Designing a minibinder against PTS lactose/cellobiose transporter subunit IIA

The target is PTS lactose/cellobiose transporter subunit IIA, from the Terrabacteria group.

Target sequence: MENKTDINVVAMEVILNAGNGRENIDQSLEEMALFHFDKAEELLKKAEDDIVKAHIAQTKVIQGQVSGEETEYSLLFIHAQDTIMTINTELRMAQKMMPVFKALYEMNK

Starting binder sequence: GKRITFLTAAVDLEELQVFVEREKHDVDSKEEFLAIAEELFEELKEEAEKGWAGIFLNDGENGPAKTFTVNDATLEDLREFVEEFWEEINQ

Backbone model:
Amino acid sequence: MENKTDINVVAMEVILNAGNGRENIDQSLEEMALFHFDKAEELLKKAEDDIVKAHIAQTKVIQGQVSGEETEYSLLFIHAQDTIMTINTELRMAQKMMPVFKALYEMNK
Amino acid sequence: GKRITFLTAAVDLEELQVFVEREKHDVDSKEEFLAIAEELFEELKEEAEKGWAGIFLNDGENGPAKTFTVNDATLEDLREFVEEFWEEINQ
């Protein structure tokens, strides 16, 4: 049996990195709710980095890292791509919530 | 101890479903690491027959780790994988 890149193996890497991003987003929102804005900003930047790592892993499939083979469809890889997209949306929403929490902080001083 | 992320996935081609679970464990020894991994492997063996199952291990500091494919694997295959990973992260 030849060794080739298993699309499910790459999908796992994508999901891992996307999951790390989601954790950082979740923690950022928790810090925002406590008005810890510097920490929240730091966590959102880490989440951006995690999403980049997930995209790099995804590119391994797209750039044909399996030499000369056609790309197969995989339910797990489809799930991985959906995961990246939902987490991108979560990041954008968290970034938009920052000024809302800052306004709330100013009102409660 | 080492803080290890265990990402598991199962693909069910009969129901067209995907299951993913992510857990972090503080692992103090190779024996404890093997016990956790062997339990996950036993849980995933039947799921692998419905399509595909895998275990991904990551220690957080050394970047992406390797995925172990459960399909057609033996318990000894799993033990070799876990031992190689353990040696790698303790270098």
């Amino acid at each position: 049996m030849e060794n080739k890149t298993d699309i499910n193996v790459v999908a796992m890497e994508v999901i891992l990195n996307a999951g790390n991003g989601r954790e950082n987003i979740d923690q950022s929102l928790e810090e925002m709710a406590l008005f810890h804005f510097d920490k929240a900003e730091e966590l959102l930047k880490k989440a951006e980095d995690d999403i980049v790592k997930a995209h790099i892993a995804q590119t391994k499939v797209i750039q044909g890292q399996v030499s000369g083979e056609e790309t197969e469809y995989s339910l797990l890889f489809i799930h991985a791509q959906d995961t990246i997209m939902t987490i991108n949306t979560e990041l954008r929403m968290a970034q938009k919530m920052m000024p809302v929490f800052k306004a709330l902080y100013e009102m409660n001083k | 101890g080492k803080r290890i992320t265990f990402l598991t996935a199962a693909v069910d081609l009969e129901e067209l479903q995907v299951f993913v679970e992510r857990e972090k464990h503080d692992v103090d020894s190779k024996e404890e690491f093997l016990a956790i991994a062997e339990e996950l492997f036993e849980e995933l063996k039947e799921e692998a027959e419905k399509g595909w199952a895998g275990i991904f291990l990551n220690d957080g500091e050394n970047g992406p780790a390797k995925t172990f494919t459960v399909n057609d694997a033996t318990l000894e295959d799993l033990r070799e994988f876990v031992e190689e990973f353990w040696e790698e992260i303790n270098q």

Every structure and every effect on binding described here is a computational prediction, not a measurement.

Q: Binder L13, in a loop, only grazes target L75. What does the mutation L13D do?

A: Predicted affinity is higher. D13 forms a salt bridge with target K4, probably a better use of this position than a marginal hydrophobic contact. This design becomes the baseline, on which each trial builds until another improves on it.

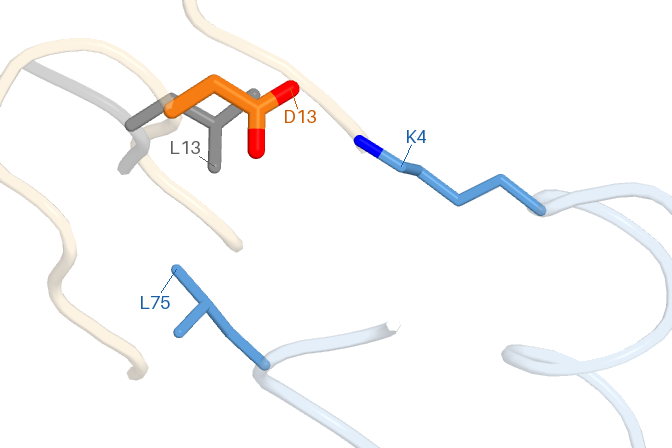
L13D beside target K4 and L75, with the old side chain in gray, the new one in orange and target residues in blue. Throughout, dashed lines are the polar contacts of just the one model drawn; the text counts only contacts that most of the models share.

Q: Binder G54, in strand 3, lightly touches target M12. What happens with G54F?

A: The calculation strongly disfavors it and finds no reliable bound arrangement. The ring probably takes up space that target M12 needs.

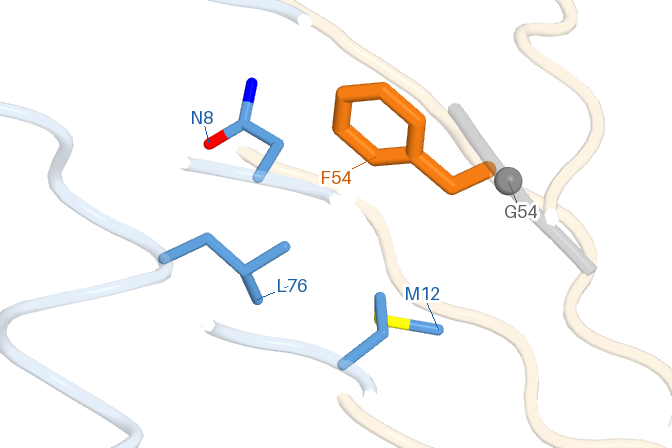
G54F with target N8, M12 and L76.

Q: What about G54V, a smaller side chain at the same spot beside target M12?

A: Predicted affinity is again far lower, with no dependable placement of the binder. Together, the two trials suggest that glycine's lack of a side chain lets the sheet lie close to the target helix.

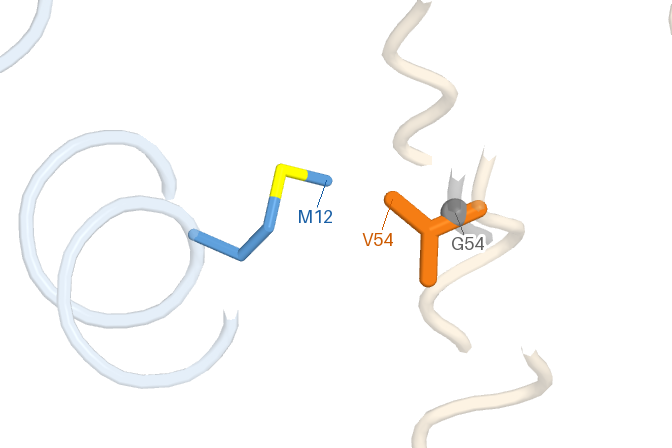
G54V beside target M12.

Q: Binder T69, in strand 4, brushes target T5 and V9. How does T69Q fare?

A: Predicted affinity is essentially unchanged, so T69 stays. Glutamine rests against target V9, but that contact seems to add little.

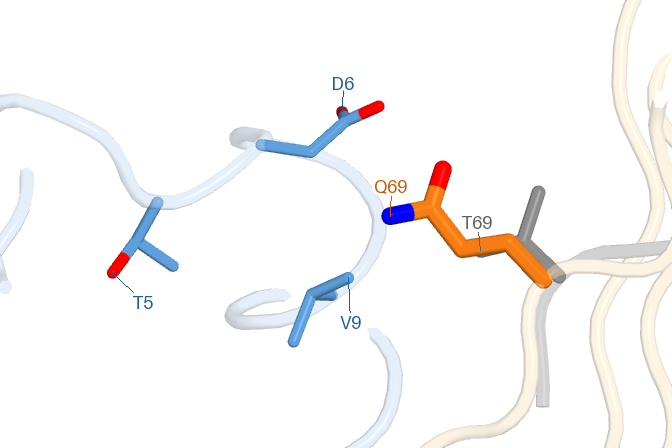
T69Q with target T5, D6 and V9.

Q: Binder L7, in strand 1, lies against target M12, I15 and L16, while binder V20, in strand 2, meets target I15. What follows from L7F with V20S?

A: The pair is disfavored by the calculation. F7 keeps the same partners, but S20 has no stable contact, and binder T5, K24 and F56 each lose some packing. The cost could come from uncovering hydrophobic target I15, from accommodating the ring, or from both.

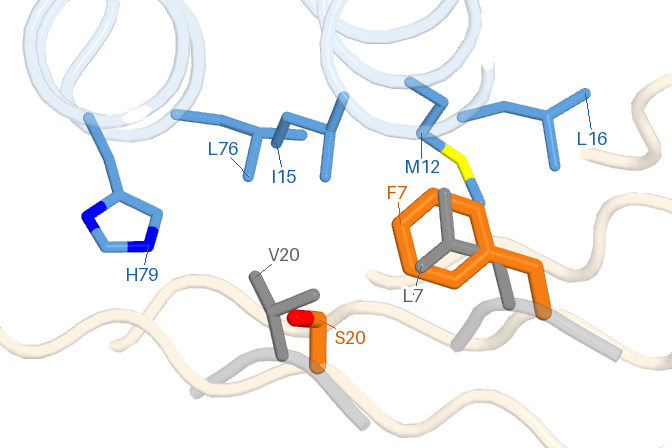
L7F and V20S with target M12, I15, L16, L76 and H79.

Q: Binder R22, in strand 2, lies along target G19 and N20, hydrogen bonds to target N20 and the target L16 backbone, and forms a salt bridge with target E23. Binder W52, in strand 3, covers target N8, M12 and L76. What do R22S and W52S do together?

A: Predicted affinity is far lower, and no convincing complex emerges. Serine is presumably too short to replace either large side chain, though this trial cannot divide the loss between them.

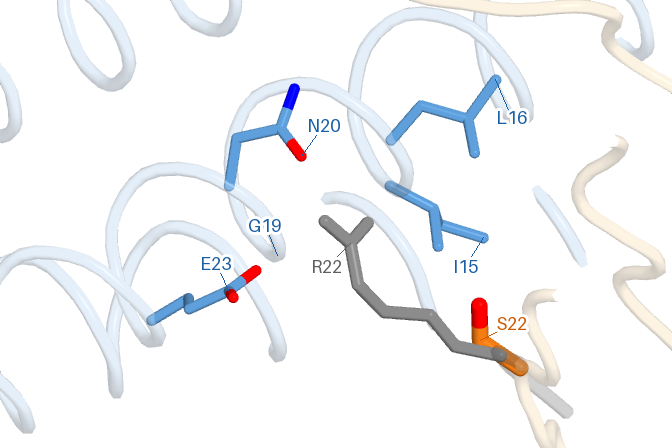
R22S with target I15, L16, G19, N20 and E23.

Q: Binder D12, in strand 1, skims target L75, and binder K24, in strand 2, forms a salt bridge with target E23. What is the effect of D12N with K24Y?

A: The calculation has no real preference, and neither is kept. N12 remains marginal, while Y24 leans on target E23 and hydrogen bonds to it, which may make up for the salt bridge.

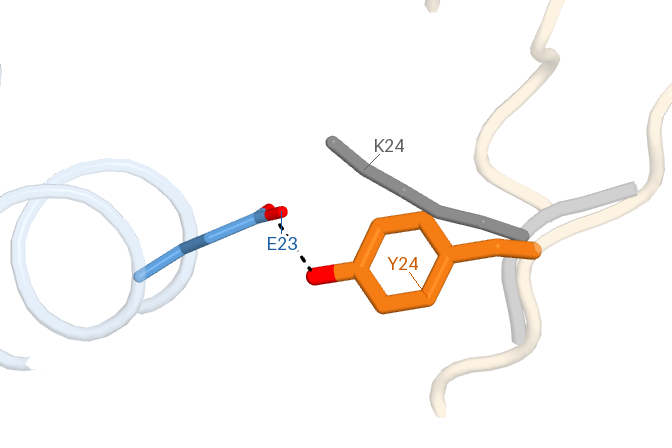
K24Y beside target E23.

Q: Binder F56, in strand 3, contacts target M12, E13 and L16, while binder A65, in strand 4, has no lasting partner. How do F56M and A65K fare?

A: The pair is strongly favored by the calculation, and both join L13D in the baseline. M56 keeps the same partners, and K65 reaches target L16 and N17, despite lying near the like charge of target K53. Binder N58 gains a hydrogen bond to target N20, and binder E61 now touches target D50. Flexible methionine may fit the helix better while lysine widens the interface, but neither mutation is tested alone.

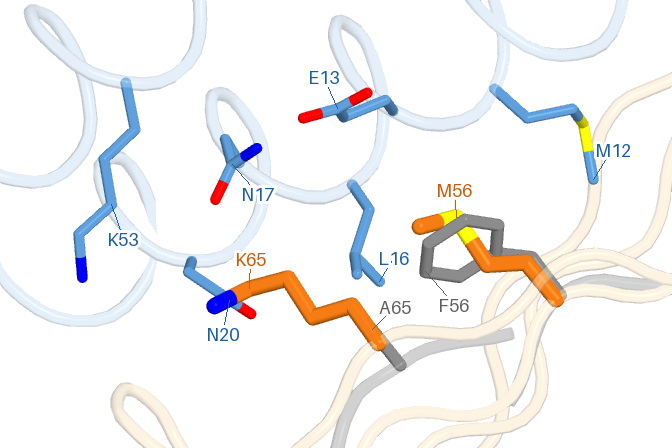
F56M and A65K with target M12, E13, L16, N17, N20 and K53.

Q: Binder A9, in strand 1, sits against target M12 and L76, and binder L16, in strand 2, against target L75. What happens with A9R and L16A?

A: Predicted affinity drops sharply, and the binder has no well-defined bound position. A long, charged arginine in a snug hydrophobic site is the likely difficulty, although L16A may contribute.

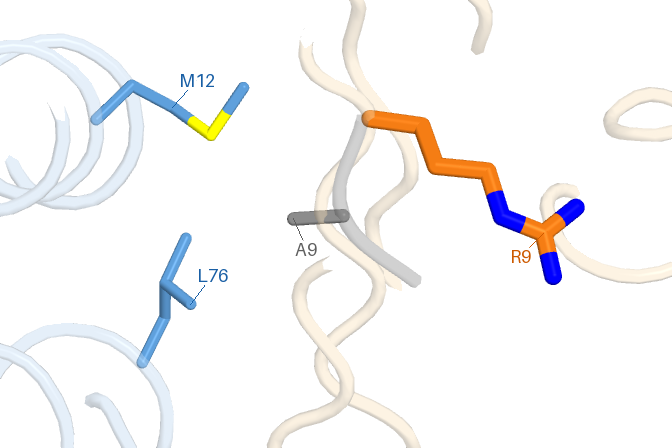
A9R with target M12 and L76, the variant laid onto the earlier design's pose.

Q: Binder D13 holds the loop's salt bridge to target K4. What does reversing its charge with D13K do?

A: Predicted affinity stays about level, and D13 remains. K13 finds no regular partner, and binder E61 and T69 lose touch with target D50 and T5, respectively. The contacts do not explain this tolerance. The earlier gain may owe as much to removing an exposed leucine as to the salt bridge.

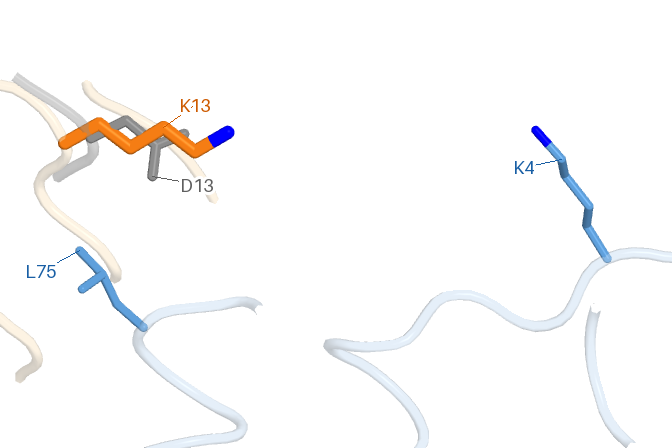
D13K with target K4 and L75.

Q: Binder T8, in strand 1, just reaches target M12, which binder W52 covers along with target N8 and L76. What comes of T8I with W52Q?

A: The calculation strongly disfavors the pair. I8 makes no persistent contact. Q52 hydrogen bonds to target D6 and N8 but leaves M12 and L76, and the salt bridge from binder D13 disappears. New polar bonds seem a poor exchange for tryptophan's hydrophobic cover, though T8I may also matter.

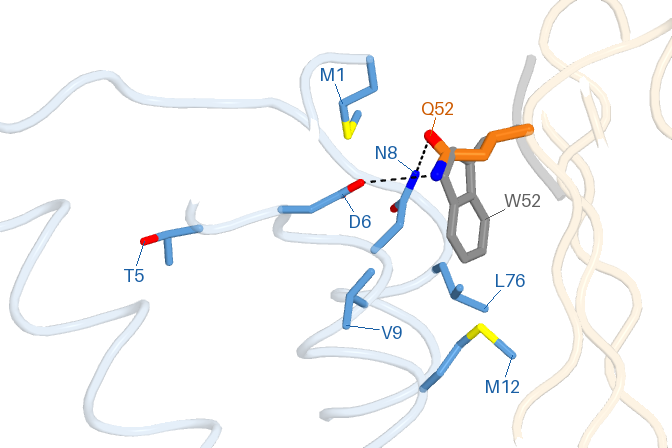
W52Q with nearby target residues including D6, N8, M12 and L76.

Q: Binder R22 bonds to target L16, N20 and E23, while binder E61, in a loop, lies against the like-charged target D50. How does R22L with E61Q compare with the baseline?

A: Predicted affinity is lower. Q61 hydrogen bonds to target D50 and the target K46 backbone, but L22 merely grazes target G19, and binder N58 loses its bond to target N20. Losing the arginine's network probably outweighs any relief of charge repulsion.

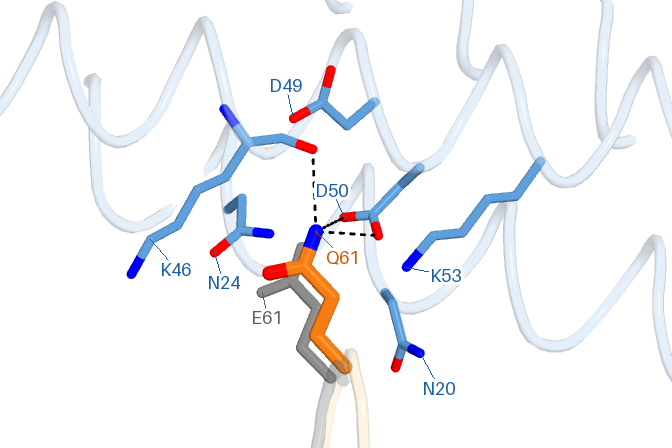
E61Q with nearby target residues including K46, D50 and K53.

Q: Binder R22 and binder N58, in strand 3, both contact target L16 and hydrogen bond to target N20. What do R22N and N58M do?

A: They are disfavored by the calculation. N22 hardly reaches target L16, and M58 keeps that contact without bonding to target N20. Binder E61 and K65 also lose packing. Asparagine likely lacks arginine's reach, and methionine lacks an amide to pair with target N20.

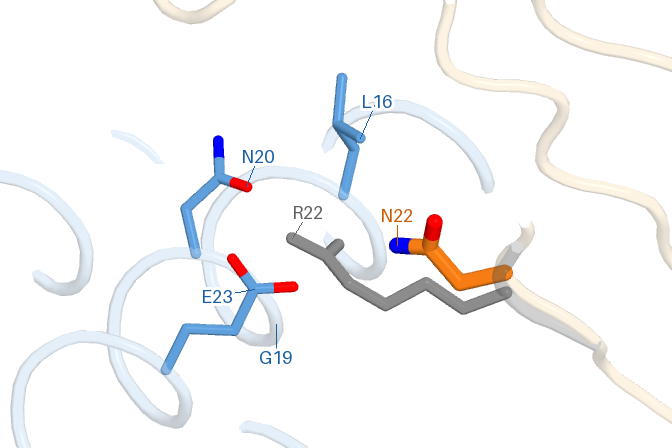
R22N with target L16, G19, N20 and E23.

Q: Binder R22 serves the polar patch at target N20 and E23, and binder W52 covers target N8, M12 and L76. What if both become leucine, as R22L and W52L?

A: Predicted affinity is much lower. L22 only brushes target L16 and G19, and L52 retains just target N8. Binder V20 gains contact with target H79, but binder D13 and N58 lose their polar bonds. Leucine apparently supplies neither arginine's bonding nor tryptophan's breadth.

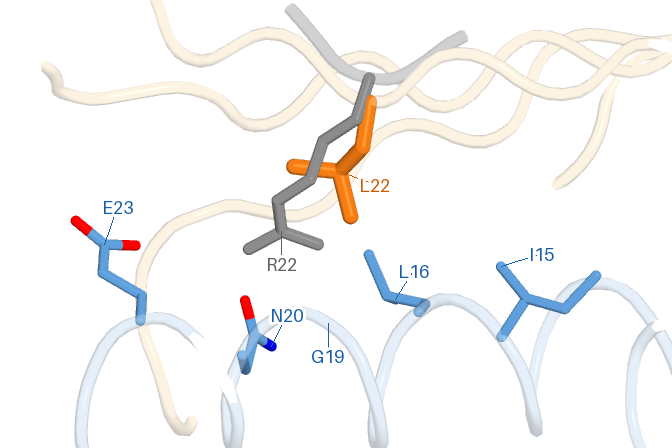
R22L with target I15, L16, G19, N20 and E23.

Q: Binder L16 rests on target L75. What happens when L16G removes its side chain?

A: The calculation is indifferent, and the baseline keeps leucine. G16 scarcely meets target L75, so this packing appears dispensable. That also points toward A9R as the main problem in the earlier trial with L16A.

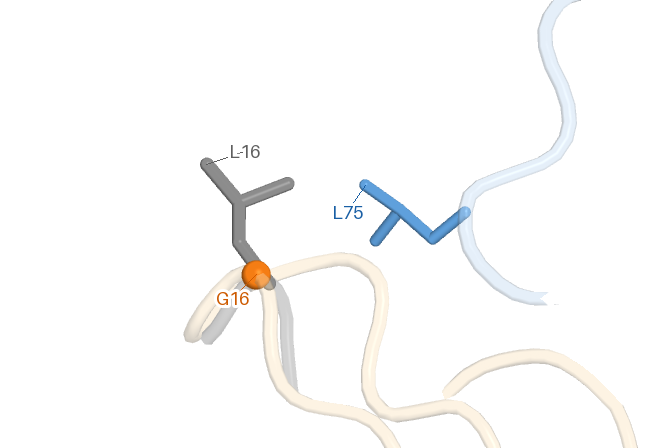
L16G beside target L75.

Q: Binder K65 lies across target L16 and N17, close to target K53. How does K65L fare?

A: Predicted affinity hardly moves, so K65 stays. Leucine touches target E13, L16 and N17 only lightly, and binder E61 moves away from target D50. Reduced repulsion may offset reduced packing.

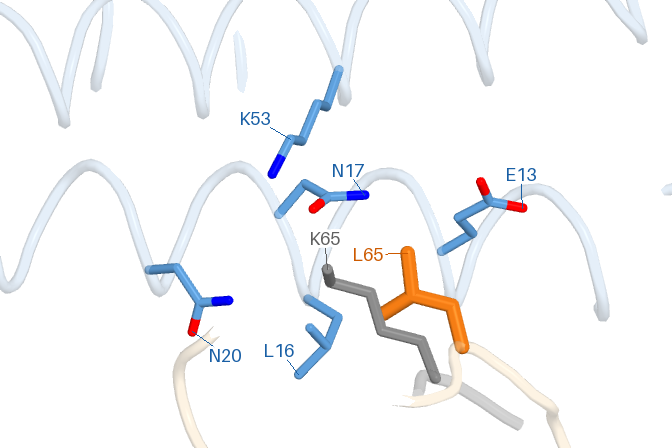
K65L with target E13, L16, N17, N20 and K53.

Q: Binder W52 spans target N8, M12 and L76, and binder T67, in strand 4, meets target V9 and M12. What results from W52Q with T67M?

A: The pair is heavily disfavored by the calculation, and the binder shifts. M67 adds contacts with target E13 and L16, but Q52 touches only target L76, and binder L7 leaves target M12, I15 and L16 for N20. Losing the tryptophan, adding bulk at position 67, or both may dislodge the hydrophobic center.

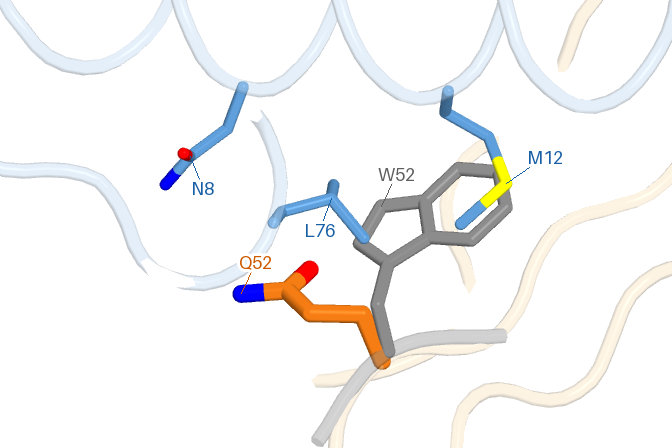
W52Q with target N8, M12 and L76, the old binder laid onto the new pose.

Q: Binder A9 nestles against target M12 and L76, and binder R22 bonds to target L16, N20 and E23. What about A9M with R22Y?

A: Predicted affinity is far lower, with no trustworthy bound structure. Methionine may overfill alanine's site, and tyrosine cannot supply arginine's charge, but their separate costs are unknown.

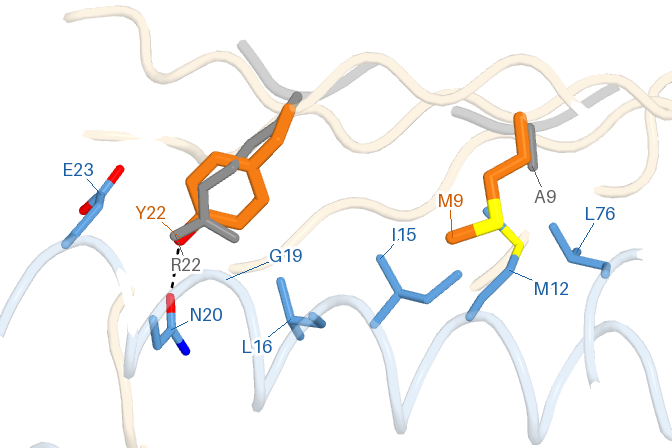
R22Y and A9M with target residues including M12, L16, N20, E23 and L76.

Q: Binder V11, in strand 1, contacts target L75 and L76, and binder W52 contacts target N8, M12 and L76. What do V11L and W52Y do?

A: The calculation strongly disfavors them, and the binder sits differently. L11 meets target L76 and H79, while Y52 keeps target N8 and L76 but loses M12. Both mutations are chemically conservative, which suggests that exact shape matters here.

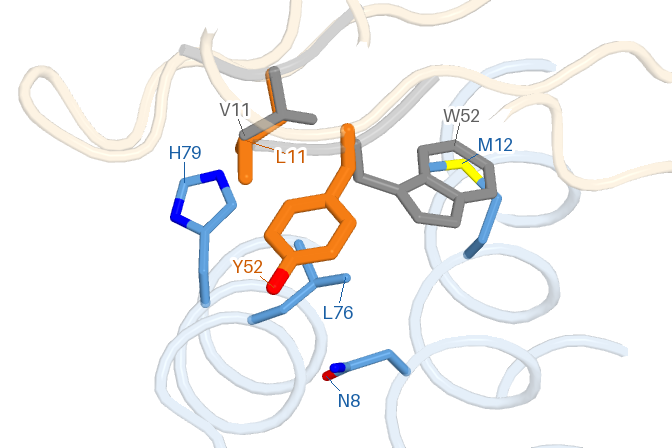
W52Y and V11L with target N8, M12, L76 and H79, the old binder laid onto the new pose.

The best design overall carries L13D, F56M and A65K. Its predicted affinity is far higher than that of the starting binder, and its interface is modelled with confidence.

Final binder sequence: GKRITFLTAAVDDEELQVFVEREKHDVDSKEEFLAIAEELFEELKEEAEKGWAGIMLNDGENGPKKTFTVNDATLEDLREFVEEFWEEINQ

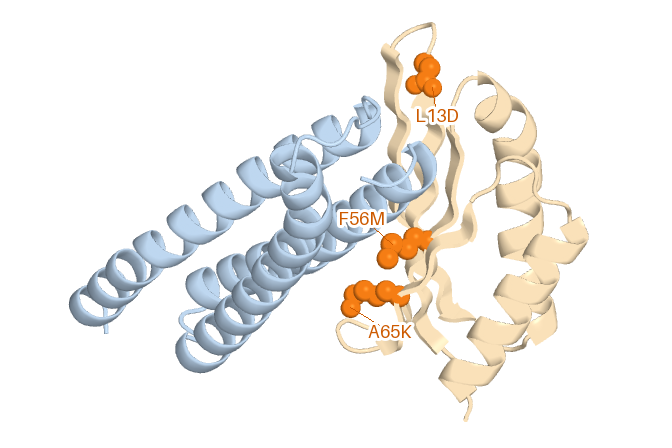
The final complex, with the target in pale blue, the binder in pale orange and side chains that differ from the start as orange spheres.

The predictions favor a sheet that fits closely over the target's hydrophobic M12, I15, L16, L75 and L76. On the binder, that means aliphatic side chains at L7, V11, V18 and V20, a small residue at A9, glycine at position 54 and a broad tryptophan at position 52. Beside this patch, they favor the long, positive R22 and the amide of N58, which together engage target N20 and E23. Every trial replacing binder R22 or W52 lowers predicted affinity, although each includes a second mutation.

Binder M56 and K65 are favored as a pair, with leucine doing about as well at position 65, and a charged residue appears preferable to leucine at position 13. Binder positions 12, 16, 24 and 69 tolerate the changes tried. The predictions argue against adding bulk at binder positions 9 and 54, shortening R22, or giving up cover of target M12 and L76 for polar contacts at the rim.